User: The target is a NifU-like nitrogen fixation protein from the Parcubacteria group.

Target sequence: MDEKLKYMPKDTLQTKIERFFREFIKPQIQLDGGDIHLVGIEPNEEGGYAVKVALDGACVGCSLSSITLHMGVEARLRQMFPEVRSVEVV

Starting nanobody, numbered sequentially along its chain: EVQLVESGGGLVQPGGSLTLSCAASGFTFSTSAMAWYRQAPGKKRELVAGITDAGSAAYMDSVKGRFTISRDNAKNSVYLQMNSLRAEDTAVYYCATLKFSDDLSSIFPTVALWGQGTLVTVSS

Co-folded model of the target and the binder:
Amino acid sequence: MDEKLKYMPKDTLQTKIERFFREFIKPQIQLDGGDIHLVGIEPNEEGGYAVKVALDGACVGCSLSSITLHMGVEARLRQMFPEVRSVEVV
Amino acid sequence: EVQLVESGGGLVQPGGSLTLSCAASGFTFSTSAMAWYRQAPGKKRELVAGITDAGSAAYMDSVKGRFTISRDNAKNSVYLQMNSLRAEDTAVYYCATLKFSDDLSSIFPTVALWGQGTLVTVSS
């Protein structure tokens, strides 16, 4: 059943993304003096899911924060979880 | 053969505009994150803008609002629209593909392949 479905169920995806955030993403952001919190995962209008995050602490500059968010966190999430379309700050 | 070929560089006056293009071949472009870097004389190469395979764009602070990165997967191309150019934008601009480590030692990508570069000179 699930192998023939186009998408992983949301609750299973959420658990895997939460673990990935806790184990890999959050520690790497914390090394730079900032923090990132997973707020939720919602359907994206263009298909897949939008991962909603909150940023905290002293992130490296606004431009580096944008690069960190999209070229670090979002790009890596898309590599690991094809169902993720975007990462958005709330 | 895997290639990135930049074009569109040239001489432009301050306040002017220029569009850089990068044509990619020999790899799966639609699933690759792409970036533009630049290197001014005597400076190290720096990231200017990046774009994910899904089209999310990010920029260094000094070019935000002036530069726009975009991609066209049907043409295997990435673009950099540069507006309101300044003398400090003078550099060789490089197109790049990005890769991630397999062992998750970093969430950040590194450059897998560089183009040959195209020179942008902003001078009156």
């Amino acid at each position: 059943m699930d192998e023939k479905l186009k998408y992983m169920p949301k609750d299973t995806l959420q658990t895997k993304i939460e673990r990935f955030f806790r184990e890999f993403i959050k520690p790497q952001i914390q090394l730079d003096g900032g923090d990132i919190h997973l707020v939720g995962i919602e359907p994206n209008e263009e298909g897949g899911y939008a991962v909603k995050v909150a940023l905290d602490g002293a992130c490296v500059g606004c431009s580096l924060s944008s690069i960190t968010l999209h070229m670090g966190v979002e790009a890596r999430l898309r590599q690991m979880f094809p169902e993720v379309r975007s990462v958005e700050v709330v | 053969e895997v290639q990135l070929v930049e074009s569109g560089g040239g001489l432009v006056q301050p306040g002017g505009s220029l569009t850089l293009s990068c044509a990619a071949s020999g790899f799966t472009f639609s699933t690759s994150a792409m970036a533009w870097y630049r290197q001014a004389p005597g400076k190290k190469r720096e990231l200017v803008a990046g774009i994910t395979d899904a089209g999310s764009a990010a920029y260094m602070d000094s070019v935000k609002g002036r530069f726009t990165i975009s991609r066209d997967n049907a043409k295997n191309s990435v673009y950099l629209q540069m507006n309101s150019l300044r003398a400090e934008d003078t550099a060789v601009y490089y197109c790049a593909t990005l890769k991630f480590s397999d062992d998750l030692s970093s969430i950040f990508p590194t450059v897998a392949l560089w183009g040959q570069g195209t020179l942008v000179t902003v001078s009156s």

Reply: Every structure and binding outcome here comes from computation rather than experiment.

User: What does A58I do in the binder's CDR2?

Reply: A58 rests against target S66, I67 and H70. Predicted affinity holds steady, so the starting sequence remains the working design. Isoleucine keeps I67 and H70 but loses S66, and gains and losses elsewhere appear to cancel.

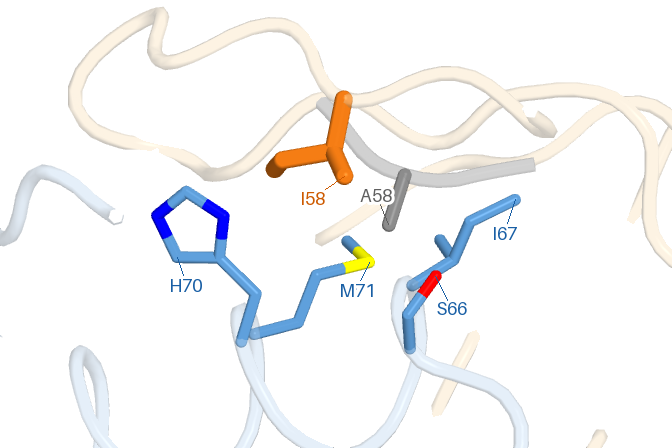
A58I beside target S66, I67, H70 and M71, with the old side chain gray, the new one orange and target residues blue. The close-ups each come from a single predicted structure, whose polar contacts are dashed; the description keeps to bonds found in a majority of the models.

User: And A54G, in the same loop?

Reply: A54 lies against target R78. Predicted affinity is essentially unchanged, and alanine stays. Glycine only grazes R78, suggesting that the methyl group contributes little.

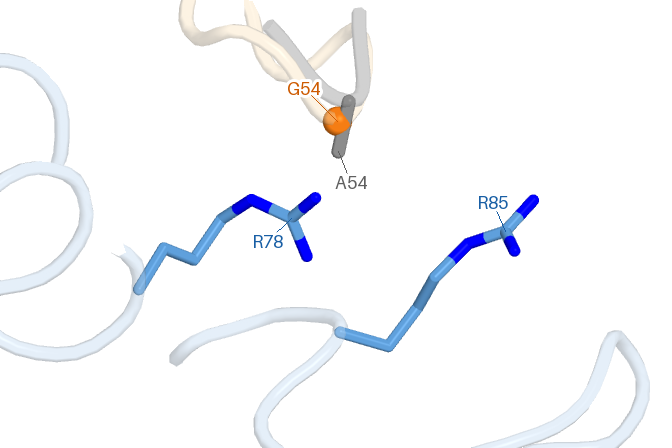
A54G near target R78 and R85.

User: What about D53G+A58M+Y59W+L104V?

Reply: D53 forms a salt bridge with target R78, A58 and Y59 lie by target S66 and I67, and L104 in CDR3 covers target F20, F24 and M80. Predicted affinity falls. No reliable pose emerges, so losing the charge pair is only one possible cause.

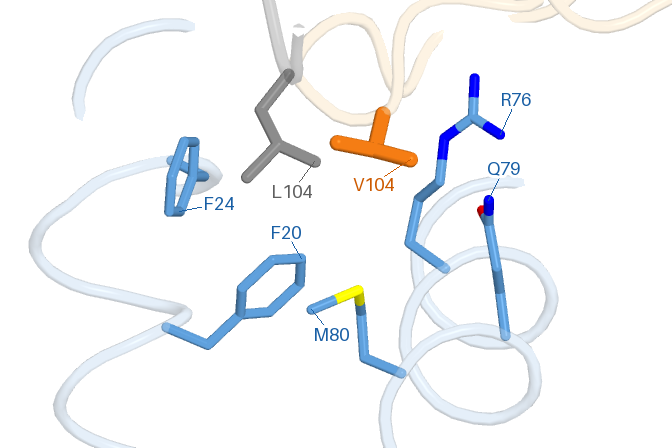
L104V with target F20, F24, R76, Q79 and M80.

User: How does G50D+D53T+Y59H fare?

Reply: G50 skims target M71, D53 pairs with R78, and Y59 brushes S63, S66 and I67. Predicted affinity falls sharply, and the binder cannot be placed with confidence. Aspartate may fit poorly beside the nonpolar methionine, but the three substitutions cannot be separated.

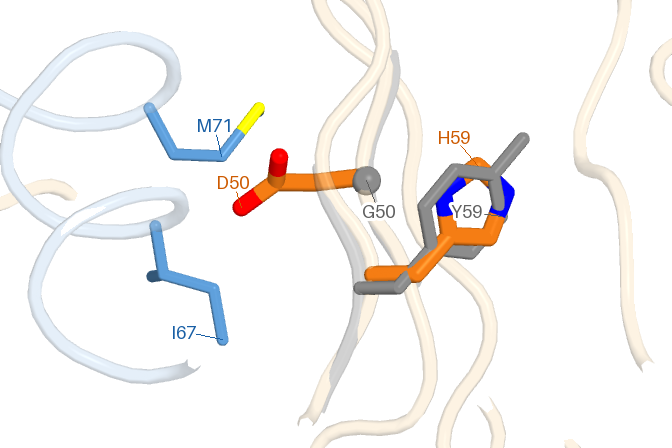
G50D and Y59H near target I67 and M71, with the variant laid onto the earlier pose.

User: What happens with I107E in CDR3?

Reply: I107 nestles against target I25, Q28 and R76, with a backbone hydrogen bond to Q28. Here predicted affinity falls. Glutamate retains only a faint contact with R76, and binder L104 loses target F20. Even with an arginine nearby, this spot seems to prefer a nonpolar side chain.

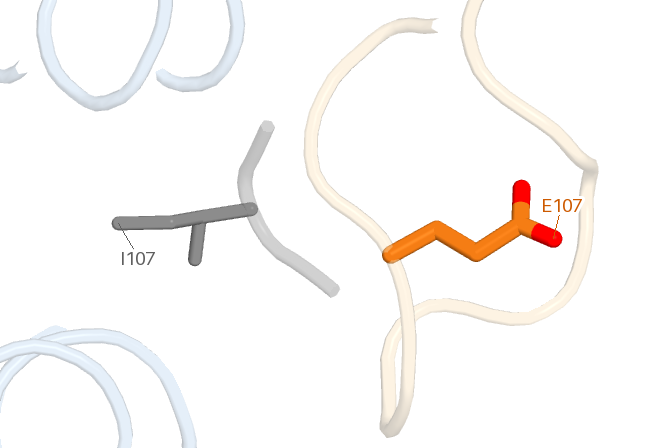
I107E, with the old binder laid onto the new pose.

User: And A33V in CDR1?

Reply: A33 just reaches target M71. Predicted affinity rises, and V33 enters the working design. Valine lightly touches both M71 and A75, while binder S56 gains target H70 and I107 gains target F24. The extra bulk may help seat the binder against the helix.

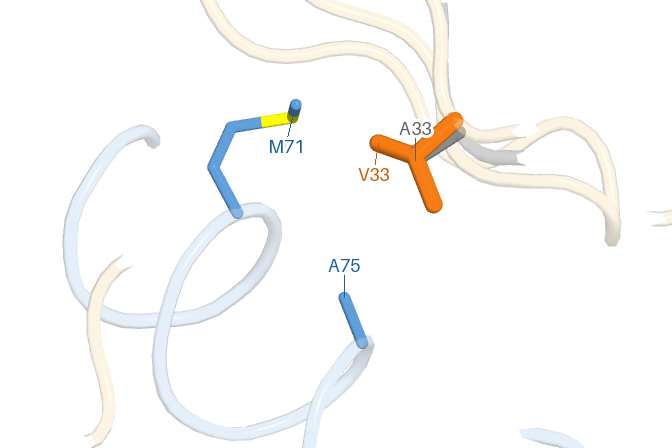
A33V beside target M71 and A75.

User: What does L104G do from there?

Reply: L104 covers the target's hydrophobic F20, F24 and M80. With glycine, predicted affinity falls. Only glancing contacts with F24, Q28 and R76 remain, and binder I107 loses F24 too. The likely cost is leaving that patch uncovered.

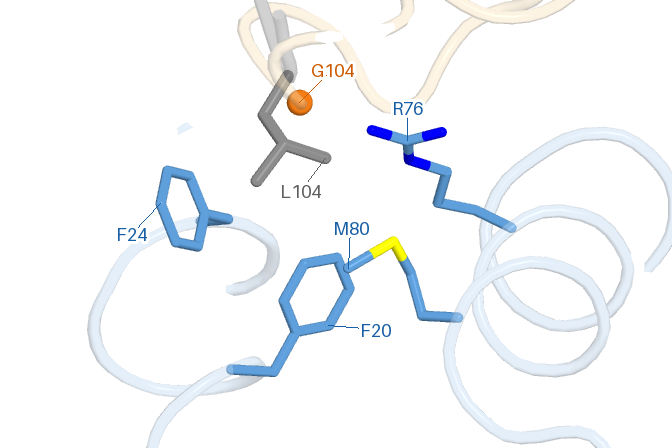
L104G with target F20, F24, R76 and M80.

User: How about S56T+S105Y+A112D?

Reply: S56 touches target H70 and hydrogen-bonds to E74, S105 grazes F24 and Q28, and A112 has no lasting contact. Predicted affinity rises, and all three are carried forward. T56 keeps serine's interactions and adds packing against E74, while D112 stays unengaged. Y105 spreads over target F20, F24, R76 and M80, and its backbone bonds to Q28. Its ring takes over the hydrophobic patch from binder L104, a plausible source of the gain, though this variant does not isolate it.

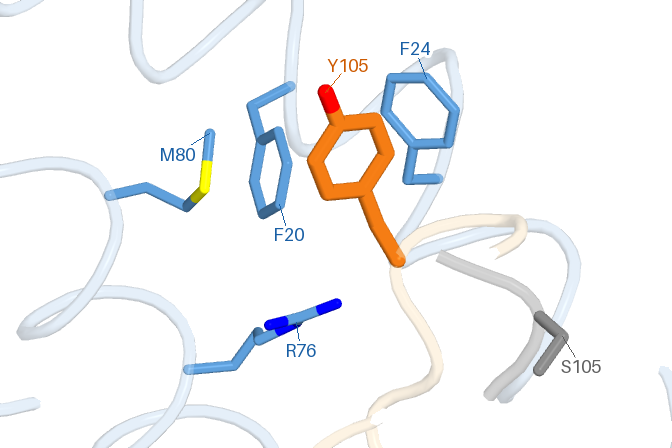
S105Y with target F20, F24, R76 and M80, the old binder laid onto the new pose.

User: What comes of Y59F+K99R+S101P+L104G?

Reply: Y59 brushes target S66 and I67, K99 has no steady partner, the S101 backbone bonds to R76, and L104 now only skims F24 and Q28. Predicted affinity rises, making this the working design. F59 gains a backbone hydrogen bond to S66, P101 keeps the one to R76, and R99 and G104 contact little or nothing. Binder D103 gains a salt bridge to R76, although Y105 gives up F20 and M80. Glycine is probably tolerated now because leucine has already ceded the patch, but no single substitution can be credited.

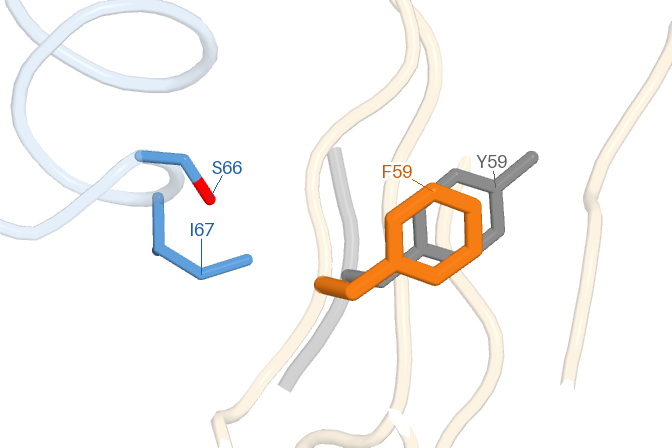
Y59F beside target S66 and I67.

User: What does A54G do in this background?

Reply: A54 still leans on target R78. Predicted affinity stays level, and the substitution is not kept. As before, glycine loosens a contact that seems to matter little.

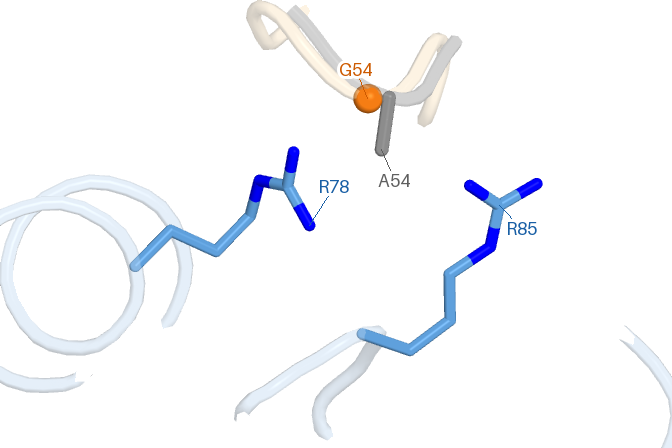
A54G with target R78 and R85.

User: And V33A+A57P+F59Y+V111A?

Reply: V33 lightly touches target M71 and A75, A57 grazes H70, F59 bonds to S66, and V111 has no stable contact. This variant's predicted affinity falls. A33 loses A75, Y59 loses the backbone bond, P57 skims S66 and H70, and A111 remains unengaged. Undoing the helpful A33V probably contributes, perhaps along with the lost bond.

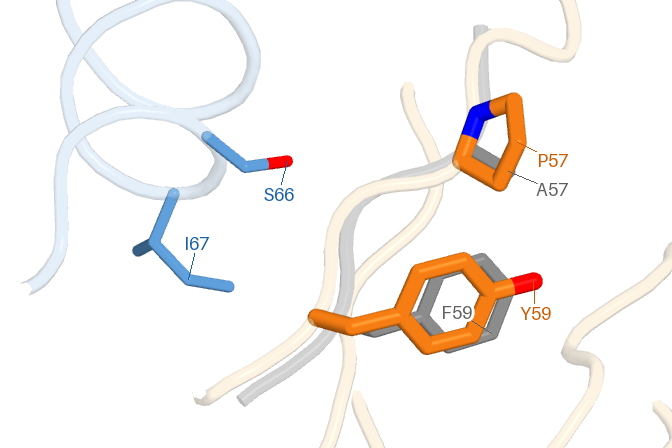
F59Y and A57P near target S66 and I67.

User: What about I51L+Y105H+I107L?

Reply: I51 just reaches target M71, Y105 lies on F24, and I107 contacts Q28, I29, G72 and R76. Predicted affinity falls. L51 changes little, H105 touches F20 and F24, and L107 trades G72 for I25 and V73. Both backbone bonds to Q28 survive, though binder M60 loses target I67. The contacts do not clearly explain the decline.

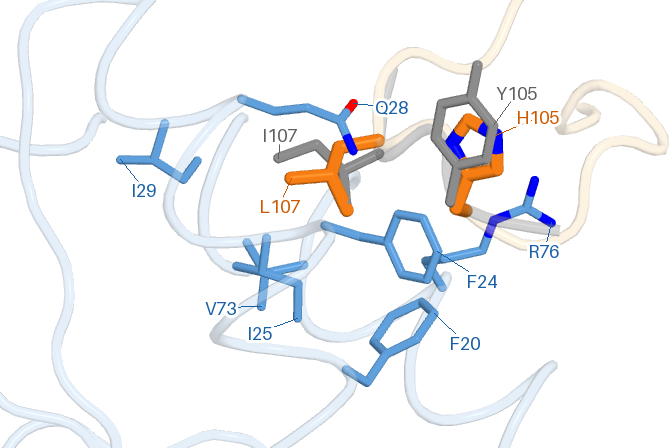
I107L and Y105H among target F20, F24, I25, Q28, I29, V73 and R76.

User: What does Y105S do alone?

Reply: Y105 sits against target F24, with its backbone bonded to Q28. Predicted affinity falls steeply. Serine preserves the bond but loses F24, and the salt bridge from binder D103 to target R76 disappears. The ring therefore seems both to cover hydrophobic surface and to hold the neighboring loop in position.

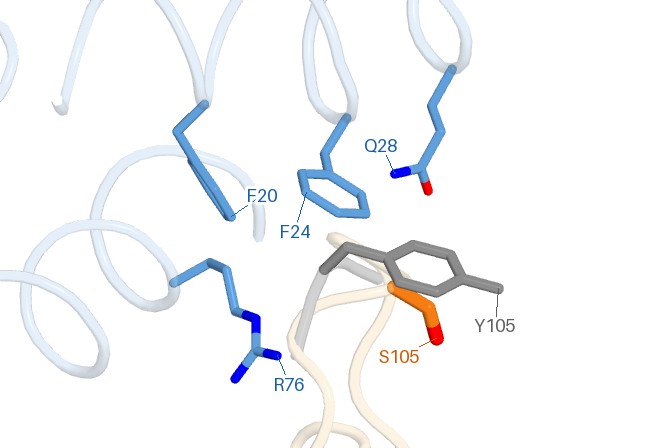
Y105S with target F20, F24, Q28 and R76.

User: And A54D?

Reply: A54 contacts the target's positively charged R78. Predicted affinity falls by a wide margin. Aspartate does form a salt bridge with R78, but binder T56 loses its hydrogen bond and packing with target E74, and M60 loses target I67. A second acid beside binder D53 may shift CDR2 or repel E74, costing more than the new pair provides.

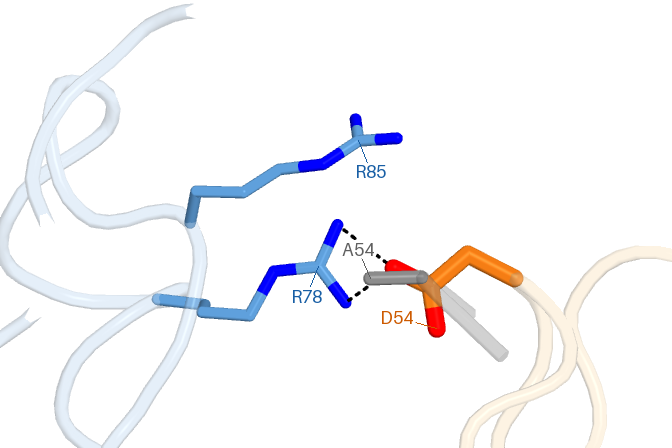
A54D beside target R78 and R85.

User: How does G50E turn out?

Reply: G50 makes faint contact with target I67 and M71. There is a large fall in predicted affinity, with no dependable pose. Both variants with an acid here fare badly, suggesting too little room, a penalty for burying charge, or both.

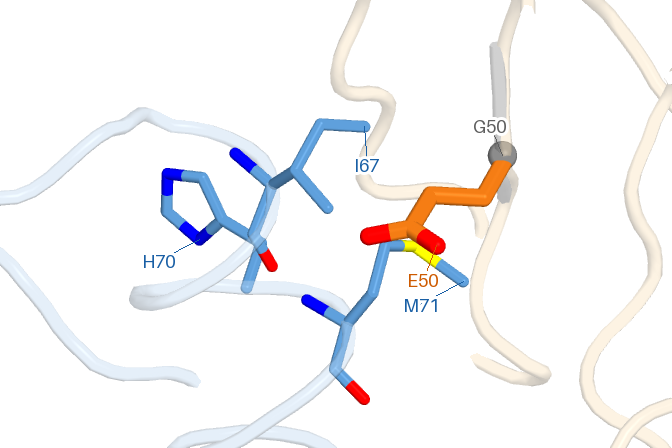
G50E near target I67, H70 and M71, with the variant laid onto the earlier pose.

User: What about A57P by itself?

Reply: A57 grazes target H70. Predicted affinity hardly moves, so alanine stays. Proline makes the same light contact, which suggests it is not the main cause of the fall with V33A+A57P+F59Y+V111A.

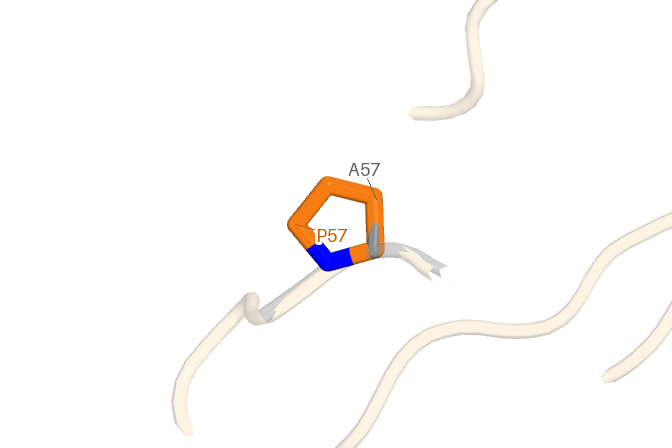
Close-up of A57P.

User: And T31S in CDR1?

Reply: T31 has no consistent target contact. Predicted affinity is about the same, and the working design stands. Serine is equally unengaged. Elsewhere, binder D61 gains hydrogen bonds to target S63 while A58 and F59 lose target S66, possibly an even trade.

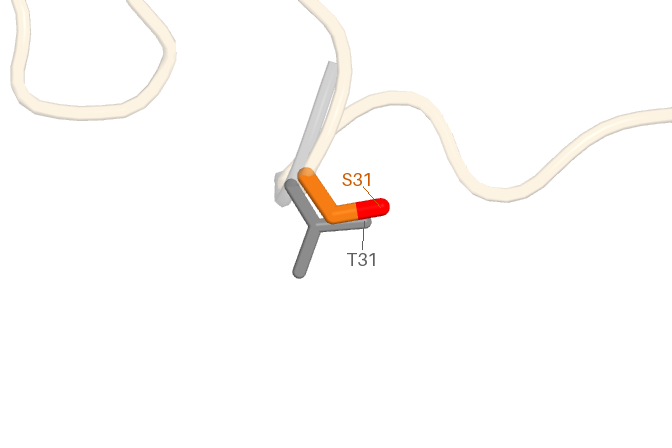
Close-up of T31S.

User: What happens with D53Q+S106L+I107S?

Reply: D53 pairs with target R78, the S106 backbone bonds to R76, and I107 fits among Q28, I29, G72 and R76. Predicted affinity falls heavily, and the pose is too uncertain to give new contacts. Removing a charge pair and a hydrophobic anchor together is a plausible cause, though S106L may also contribute.

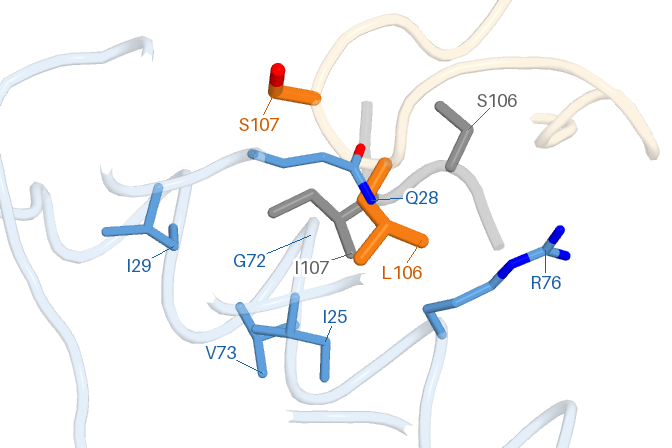
S106L and I107S near target I25, Q28, I29, G72, V73 and R76, with the variant laid onto the earlier pose.

User: And D103L+G104A+Y105R?

Reply: D103 forms a salt bridge with target R76, G104 skims F20, R76 and M80, and Y105 engages F24 and Q28. Predicted affinity falls. L103 covers F20, F24, R76 and M80, but A104 and R105 hold no steady contact. Leucine on the patch apparently cannot make up for both the tyrosine and the salt bridge.

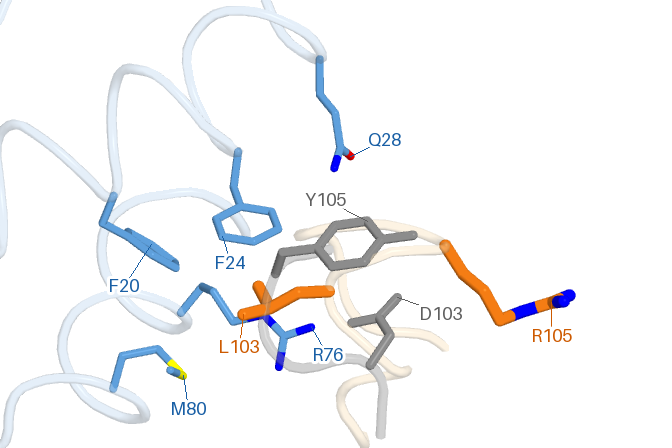
D103L and Y105R with target F20, F24, Q28, R76 and M80.

User: Which design is best overall?

Reply: It is the working design carrying A33V+S56T+Y59F+K99R+S101P+L104G+S105Y+A112D. Its predicted affinity is far above that of the start, and its interface is modelled with confidence.

Final sequence: EVQLVESGGGLVQPGGSLTLSCAASGFTFSTSVMAWYRQAPGKKRELVAGITDAGTAAFMDSVKGRFTISRDNAKNSVYLQMNSLRAEDTAVYYCATLRFPDDGYSIFPTVDLWGQGTLVTVSS

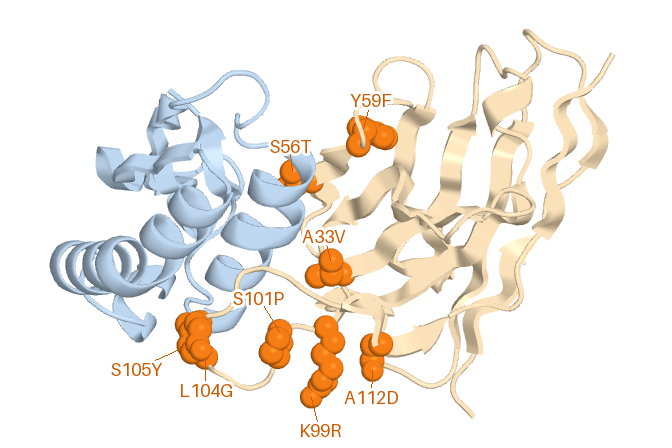
The final complex, with the target pale blue, the binder pale orange and side chains that differ from the start as orange spheres.

User: What does this target want from a binder?

Reply: The predictions favor a binder that grips the target's helices with both CDR2 and CDR3. In CDR3, the clearest preferences are tyrosine at 105 against target F24 and nonpolar isoleucine at 107 by Q28 and I29, both with backbone bonds to Q28. Target R76 is held by an acid at 103 and the backbones of 101 and 106, with binder F100 alongside.

In CDR2, they favor aspartate at 53 facing target R78, a small neutral residue at 54, a hydroxyl at 56 for target E74, and glycine at 50, although 53 and 56 change only in combinations. Binder L47, A58 and M60 provide nonpolar contact with target I67, and valine outperforms alanine at 33 near target M71 and A75.

They disfavor acids at 50, 54 and 107, serine in place of Y105, and removing L104's side chain before Y105 is there to cover F24. A new salt bridge or extra contacts need not raise predicted affinity when existing interactions are lost in exchange.